# Shaping a minibinder for a tRNA CCA-pyrophosphorylase

The target is a tRNA CCA-pyrophosphorylase from Anaeromyxobacter, or possibly one domain of it. Its binding site combines hydrophobic side chains on strands, a long loop with exposed backbone, and several charged residues.

Target sequence: MDLAEYVRCGTLAHGHACPPLVLGVRAGAVAMARLGVGRAVERELIAFVELGSDHYAQGFGDGVQFVTGCTFGKDLIFRFPHGKAGVRLVDHVRGRAVRVHPLPATIARLEETGWFRACAKSGRFAGDSRALAAQASDAFLTAPEEALFAVSPVFPLGLECPRPSFDTVTCADCGESVLAPYAHPVEGLRLCTLCEERRQARAG

Starting binder, 76 residues: MKEYVMSKAMKIVYQQMLSKSFKTNPLYRKAFKEVAKVYLELLALYVKGEITEDDAVKILDKKSDEIYARYGLKRA

Folding the sequences together gives this model.
Amino acid sequence: MDLAEYVRCGTLAHGHACPPLVLGVRAGAVAMARLGVGRAVERELIAFVELGSDHYAQGFGDGVQFVTGCTFGKDLIFRFPHGKAGVRLVDHVRGRAVRVHPLPATIARLEETGWFRACAKSGRFAGDSRALAAQASDAFLTAPEEALFAVSPVFPLGLECPRPSFDTVTCADCGESVLAPYAHPVEGLRLCTLCEERRQARAG
Amino acid sequence: MKEYVMSKAMKIVYQQMLSKSFKTNPLYRKAFKEVAKVYLELLALYVKGEITEDDAVKILDKKSDEIYARYGLKRA
């Protein structure tokens, strides 16, 4: 699957054309190439996206997700609270990692686009918003990687990626099934964290 | 800043985020928030040339254990 196909799939999931998503696809692809790895099929890779939770360029994270296979559902993609459109990709099997982040000029280009000024910043998605997004997206898809990103050397970083938990219990208060590590002992009962918090709020 | 040159310290911090305890217990997340602050402070000192990575790792290991202990926890 080529980069344009990842952008198409990401756009479908993201819901609209998103130039930051294209940067995410490019950054993830650059990171994988430098590590000499393909997309994660299982749990081979871990991605740390430096956006935090409040950023206009959240589509960058979707782009990284789709190109690397480090998806939310696999629990292989994590937010760092730095407000930056950068990624750290870890091949924990070999114990190697790389950081890829947009150059200041790349961010300036993104913020000077008609997409950013007329659509993203204003909250307006008029009839021309698709064309403005497409222009910015084409520019980022075709630009040389060295014009877009700074890329770290590959560096050692060995991480252990725990297997998921499988055992469930029944919450004594609400009766819902809860995965065992989330069920805490409270007064001799097994409660989910919501019911534990609810009891604490009533007591306090 | 070249955070990647402190990969041993990065491992200590990143591994805590990947732990089941962090994912399933909000007290671990509160403790980790303090650990992350210590890590960022040590990174700043390292970048200035004021400590070595080995010193940062030793301090971070000790501080991590002390922080988790204040919450009644063992490090994840």
């Amino acid at each position: 699957m080529d980069l344009a196909e990842y952008v198409r799939c990401g756009t479908l999931a993201h819901g609209h054309a998103c130039p930051p998503l294209v940067l995410g696809v490019r950054a993830g692809a650059v990171a994988m190439a430098r590590l000499g790895v393909g997309r994660a099929v299982e749990r081979e890779l871990i991605a740390f996206v430096e956006l935090g939770s409040d950023h206009y360029a959240q589509g960058f994270g979707d782009g990284v997700q789709f190109v690397t296979g480090c998806t939310f559902g696999k629990d292989l993609i994590f937010r760092f609270p730095h407000g930056k459109a950068g990624v750290r990709l870890v091949d924990h099997v070999r114990g190697r990692a790389v950081r890829v982040h947009p150059l200041p000029a790349t961010i300036a280009r993104l913020e000077e686009t008609g997409w950013f000024r007329a659509c993203a910043k204003s909250g307006r998605f008029a009839g021309d918003s698709r064309a403005l997004a497409a222009q910015a997206s084409d520019a980022f898809l075709t630009a040389p990687e060295e014009a877009l990103f700074a890329v770290s050397p590959v560096f050692p970083l060995g991480l252990e990626c725990p297997r998921p938990s499988f055992d469930t219990v029944t919450c004594a208060d609400c009766g819902e099934s809860v995965l065992a590590p989330y069920a805490h002992p409270v007064e001799g009962l097994r409660l989910c964290t919501l019911c534990e918090e609810r009891r604490q709020a009533r007591a306090g | 800043m070249k955070e990647y040159v402190m990969s041993k310290a990065m491992k200590i911090v990143y591994q805590q985020m990947l732990s089941k305890s962090f994912k399933t217990n909000p007290l671990y997340r509160k403790a980790f928030k303090e650990v992350a602050k210590v890590y960022l402070e040590l990174l700043a000192l390292y970048v200035k040339g004021e400590i070595t990575e080995d010193d940062a790792v030793k301090i971070l290991d000790k501080k991590s254990d002390e922080i988790y202990a204040r919450y009644g926890l063992k490090r994840a």

Initially, the binder's first helix lays M10, Y14, M17 and L18 across a target surface that includes F48, F78, F80, L157 and L159. Its second helix adds contacts through K20, K23 and T24. All structures and binding effects here, however plausible, are computed predictions rather than measurements. Each step modifies the working design, the best one so far.

Step 1. M10D, L18F, K20E and A76N together are expected to reduce affinity. D10 gains a salt bridge with target R88 but leaves F155, while F18 reaches more hydrophobic surface. E20 loses lysine's hydrogen bonds to target R163 and S165, and position 76 stays off the interface. The pose also shifts, making blame hard to assign.

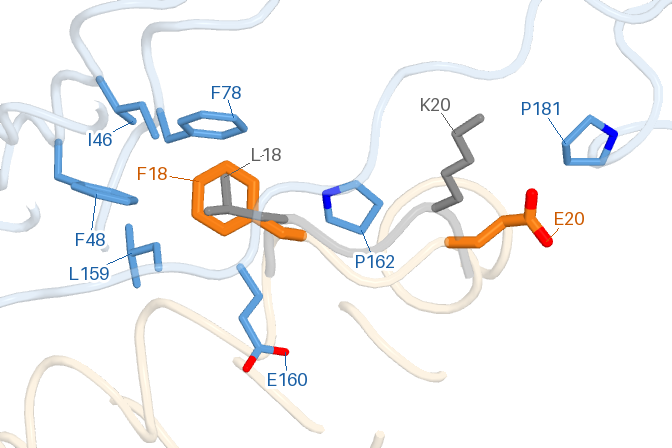
L18F and K20E near target F48, F78 and P181, with old side chains gray, new ones orange and target residues blue. These views use one predicted model apiece and draw its polar contacts as dashes; the text follows the consensus of the predictions, so the two can differ.

Step 2. E3W, K11I, Q15Y and T24M score far below the working design. The model cannot place this variant reliably, so its contacts are unknown. Tryptophan cannot keep E3's salt bridge with target R88, one possible cost among several.

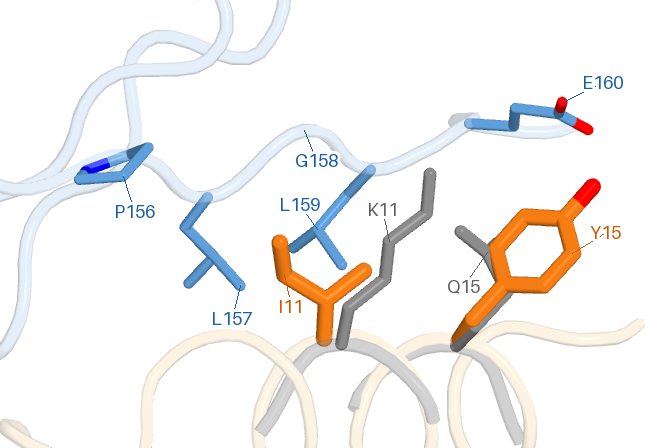
Q15Y and K11I, overlaid on the earlier pose, beside target G158, L159 and E160.

Step 3. M17Q makes the binder less likely to bind, by the model. Glutamine keeps contact with target F78 and hydrogen-bonds to the R79 backbone, but loses F80. The new bond apparently does not repay the loss of methionine's packing between aromatic rings.

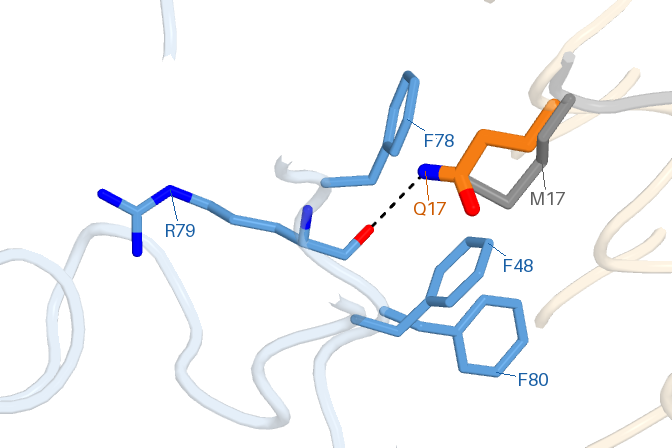
M17Q beside target F78, R79 and F80.

Step 4. Y14W, M17I, L18F and K20F are predicted to destabilize the complex greatly. No dependable pose emerges. Larger rings and a branched side chain may fit poorly against target F48, F78 and F80, and phenylalanine lacks K20's hydrogen-bonding amine.

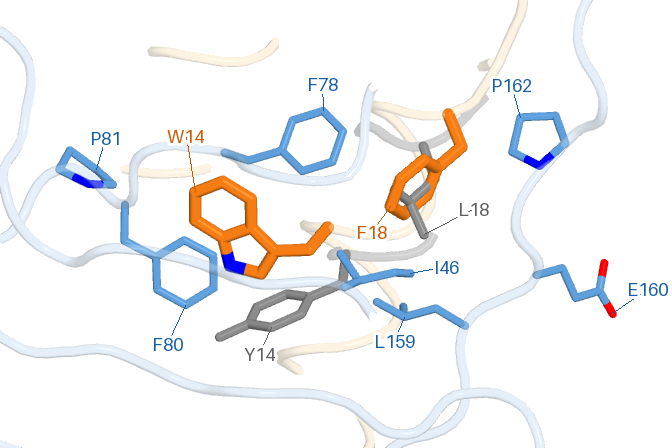
L18F and Y14W near target F78, F80 and L159.

Step 5. Y14Q alone is expected to reduce affinity sharply, and it leaves the binder's placement uncertain. Tyrosine rests against target F48, F80, L157 and L159 and hydrogen-bonds to R88. A flexible, polar amide is probably a poor substitute in these hydrophobic surroundings.

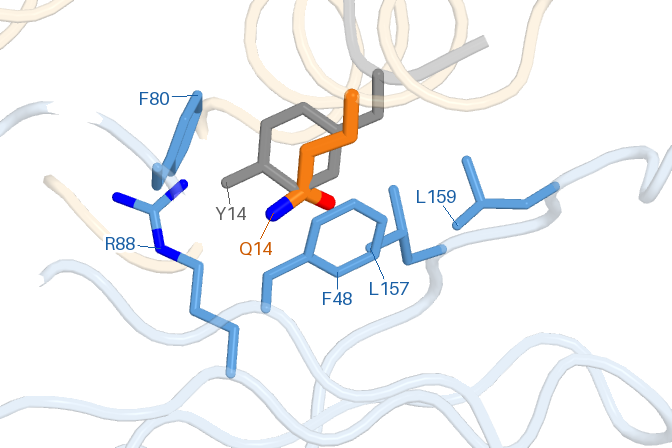
Y14Q among target F48, F80, R88, L157 and L159.

Step 6. M10L, K11N, Y14S and K20Q score below the working design. L10 keeps methionine's partners, and N11 hydrogen-bonds to the target's G158 backbone. However, S14 retains only target F48 and L159, and Q20 drops lysine's hydrogen bonds. A pose can thus survive without the tyrosine ring, though these losses plausibly outweigh the gains.

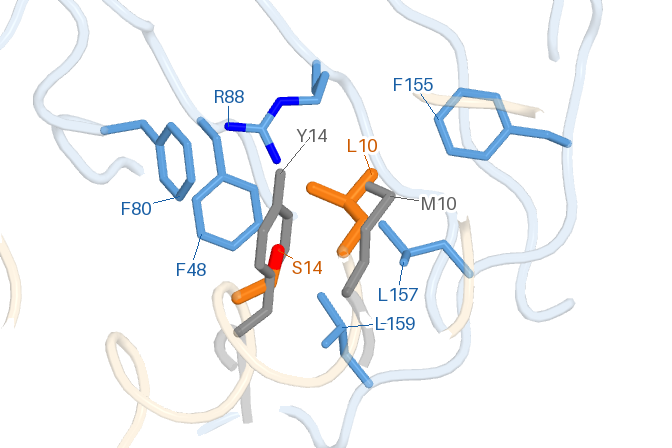
Y14S and M10L near target F48, F155, L157 and L159.

Step 7. Q15M is predicted to destabilize the complex. Methionine lies against target L159 and E160 but cannot reproduce glutamine's hydrogen bond to the E160 backbone. Exposed backbone here seems to favor a polar partner over extra packing.

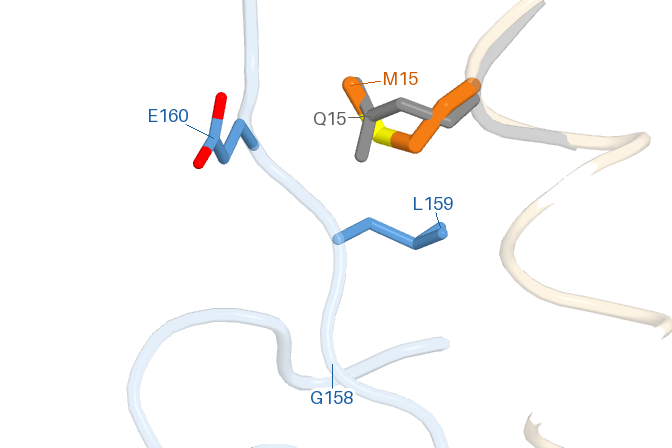
Q15M beside target G158, L159 and E160.

Step 8. With E3Q, Y14M, Q15F and K23L, the binder is much less likely to bind, by the model. Its position is unresolved, but the changes remove the charges that pair with target R88 and D75, along with the binder's Y14 ring and Q15 amide.

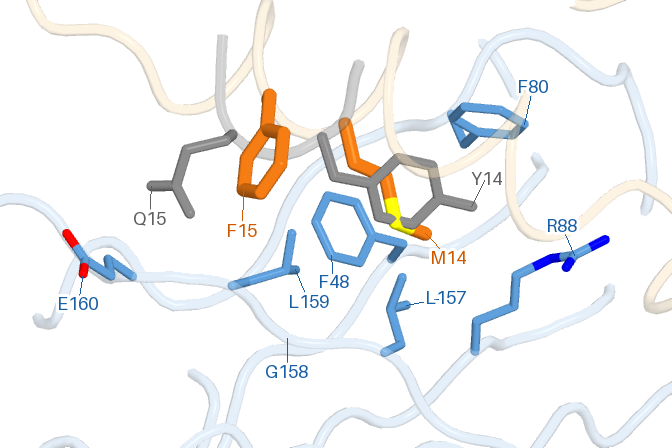
Y14M and Q15F near target F48, F80 and E160.

Step 9. L40I is expected to enhance affinity greatly, and it enters the working design. Leucine at this third-helix position has no consistent target contact, whereas isoleucine meets target F80 and P81. The two are isomers, so shape is the likely reason: branching nearer the backbone may suit this surface. Elsewhere, binder Y4 and K11 gain hydrogen bonds to target R88 and G158, respectively.

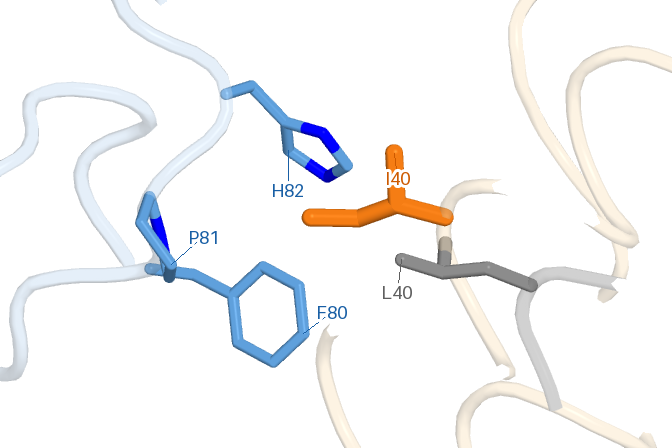
L40I beside target F80, P81 and H82.

Step 10. M10D, L18F, K20S and K37D score far below the new working design. D10 again trades target F155 for a salt bridge with R88, and F18 again broadens its packing. S20 only grazes target P181, giving up the bonds to R163 and S165, while D37 has no steady partner. The resemblance to step 1 suggests these trades are collectively unfavorable.

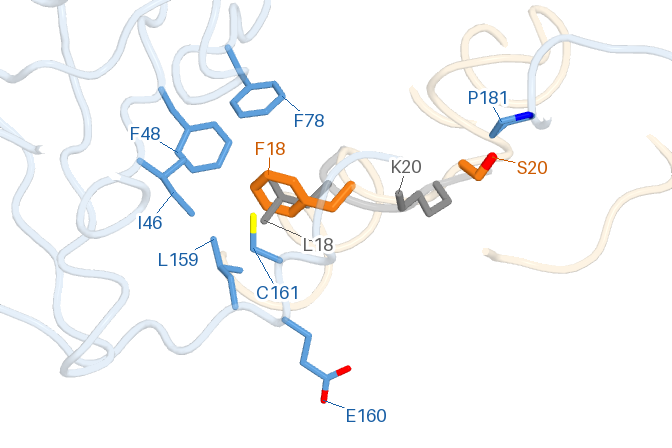
L18F and K20S near target F48, F78, C161 and P181.

Step 11. S7P, K23R, K37D and L43E are predicted to stabilize the complex, and all four carry forward. Where L43 only brushes target H82, E43 hydrogen-bonds to it and forms a salt bridge with R88. That is a plausible source of the gain, though it is not tested alone. P7 keeps target F155, R23 still pairs with target D75 near the positive R43, and D37 stays off the interface.

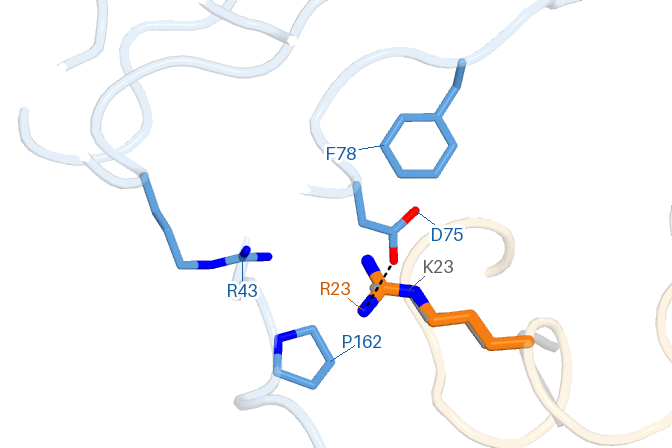
K23R near target R43 and D75.

Step 12. Y14Q, L18F, S19D and A36R are expected to reduce affinity severely. No reliable pose is found. Y14Q is already costly alone, and arginine may crowd the spot where alanine meets target F80 and P81.

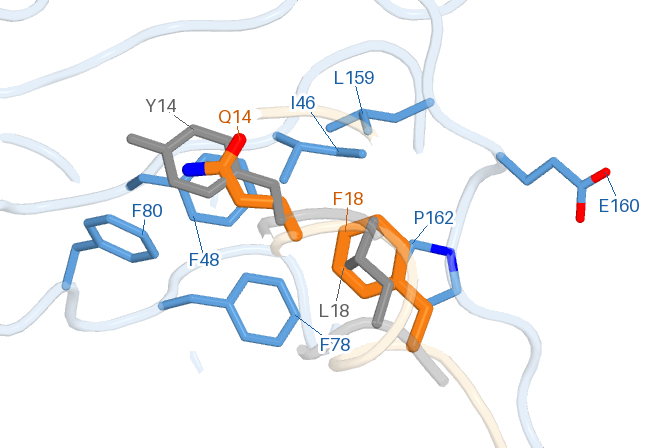
L18F and Y14Q near target F48, F78, F80 and L159.

Step 13. V5W, M10Y, F32L and A36Y make binding far less likely, by the model, which settles on no clear arrangement. V5 and M10 normally touch target F155, while F32 and A36 touch target F80. Three new aromatic side chains may overfill these spaces.

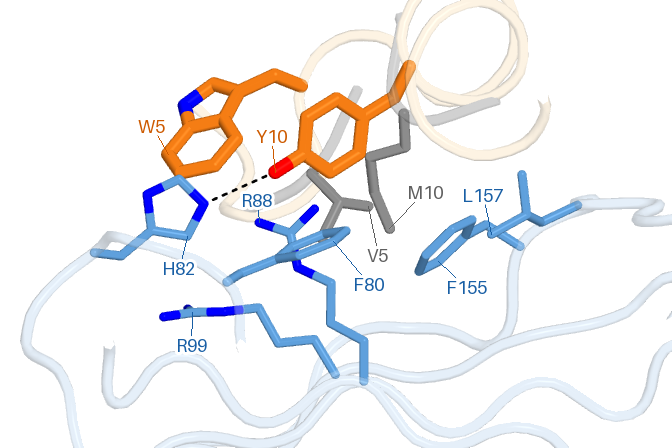
M10Y and V5W near target R88, R99 and F155.

Step 14. Y4E, Y14F, F32V and E43V score far below the working design. F14 preserves the ring's packing, but E4 loses a glancing contact with target H101, V32 no longer reaches target F80, and V43 forfeits the bonds to target H82 and R88. The third-helix losses offer the likeliest explanation.

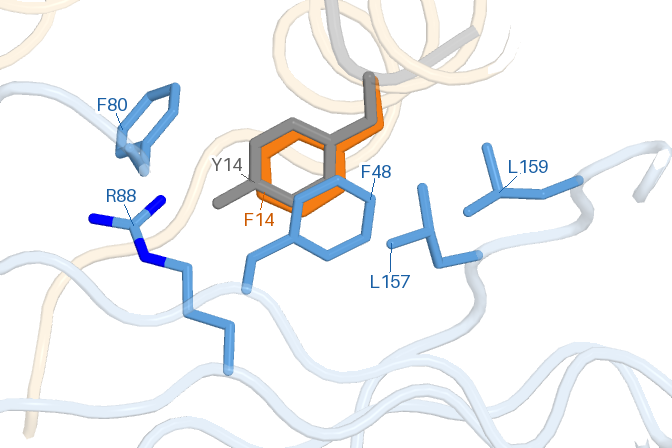
Y14F among target F48, F80, R88, L157 and L159.

Step 15. P7I is predicted to destabilize the complex. Isoleucine keeps target F155 and adds P156, so local contacts do not explain the result. Farther away, binder K20 loses its hydrogen bonds to target R163 and S165, perhaps reflecting a subtle change in seating.

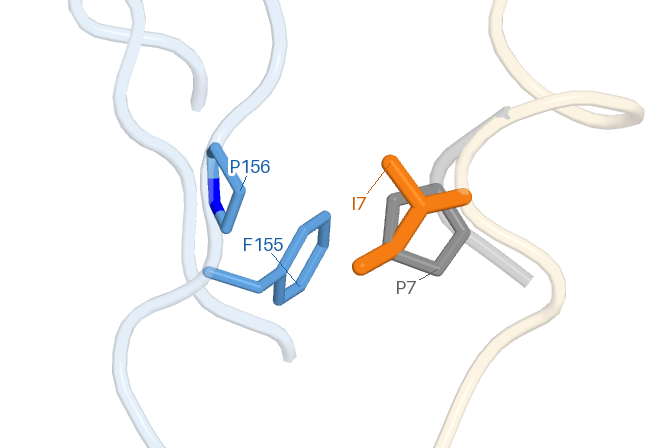
P7I beside target F155 and P156.

Step 16. Q15R, A36L, Y39N and E43A are expected to reduce affinity steeply. Without a trustworthy pose, only the old contacts offer clues: Q15 bonds to target E160, A36 and Y39 cover target F80, and E43 engages target H82 and R88. All are put at risk together.

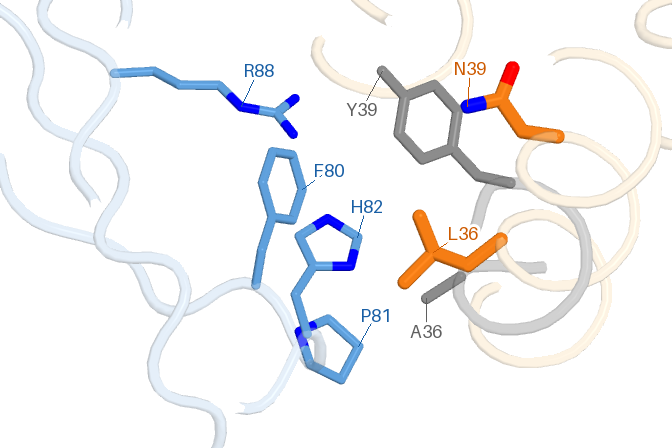
A36L and Y39N near target F80, P81, H82 and R88.

Step 17. V5R, P7D, R23K and T24N score far below the working design. R5 and D7 both leave target F155. K23 keeps the salt bridge with target D75, while N24 exchanges packing for a hydrogen bond to target Y182. Uncovering F155 may contribute, as may binder K20's lost contacts with target P162 and R163.

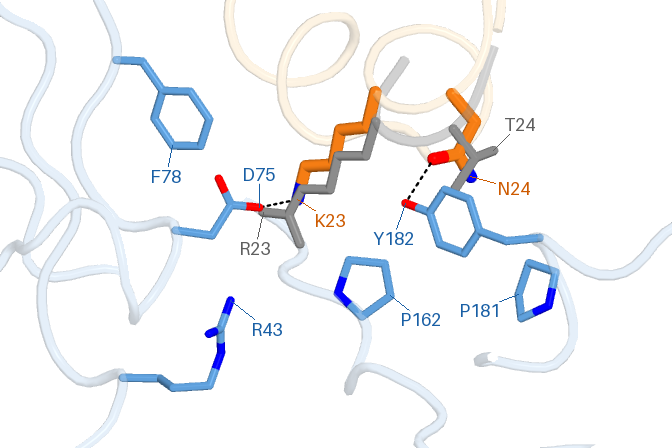
R23K and T24N near target R43, D75, P181 and Y182.

The best design comes from step 11. It carries S7P, K23R, K37D, L40I and L43E, scores far above the start, and has a confidently predicted interface.

Final sequence: MKEYVMPKAMKIVYQQMLSKSFRTNPLYRKAFKEVADVYIELEALYVKGEITEDDAVKILDKKSDEIYARYGLKRA

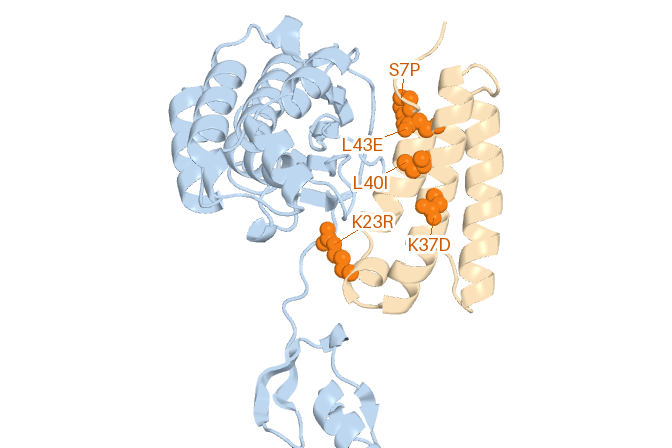
The whole final complex, with the target pale blue, the binder pale orange and side chains that differ from the start as orange spheres.

The predictions favor a closely fitted hydrophobic center. Binder Y14, M17 and L18 cover the target's F48, F78, F80 and L159, while V5, P7 and M10 cover its F155. On the binder's third helix, beta-branched I40 brings the clearest single gain, joining F32, small A36 and Y39 around target F80.

Around that center, they favor specific polar partners: binder Q15 for the target's E160 backbone, K20 for its R163 backbone and S165, a positive residue at 23 for its D75, and glutamate at 43 for its H82 and R88. They argue against glutamine at binder positions 14 and 17, methionine at 15 and isoleucine at 7. More tentatively, since those changes come in groups, they discourage adding bulk at 18 or 36 and replacing K20 or E43.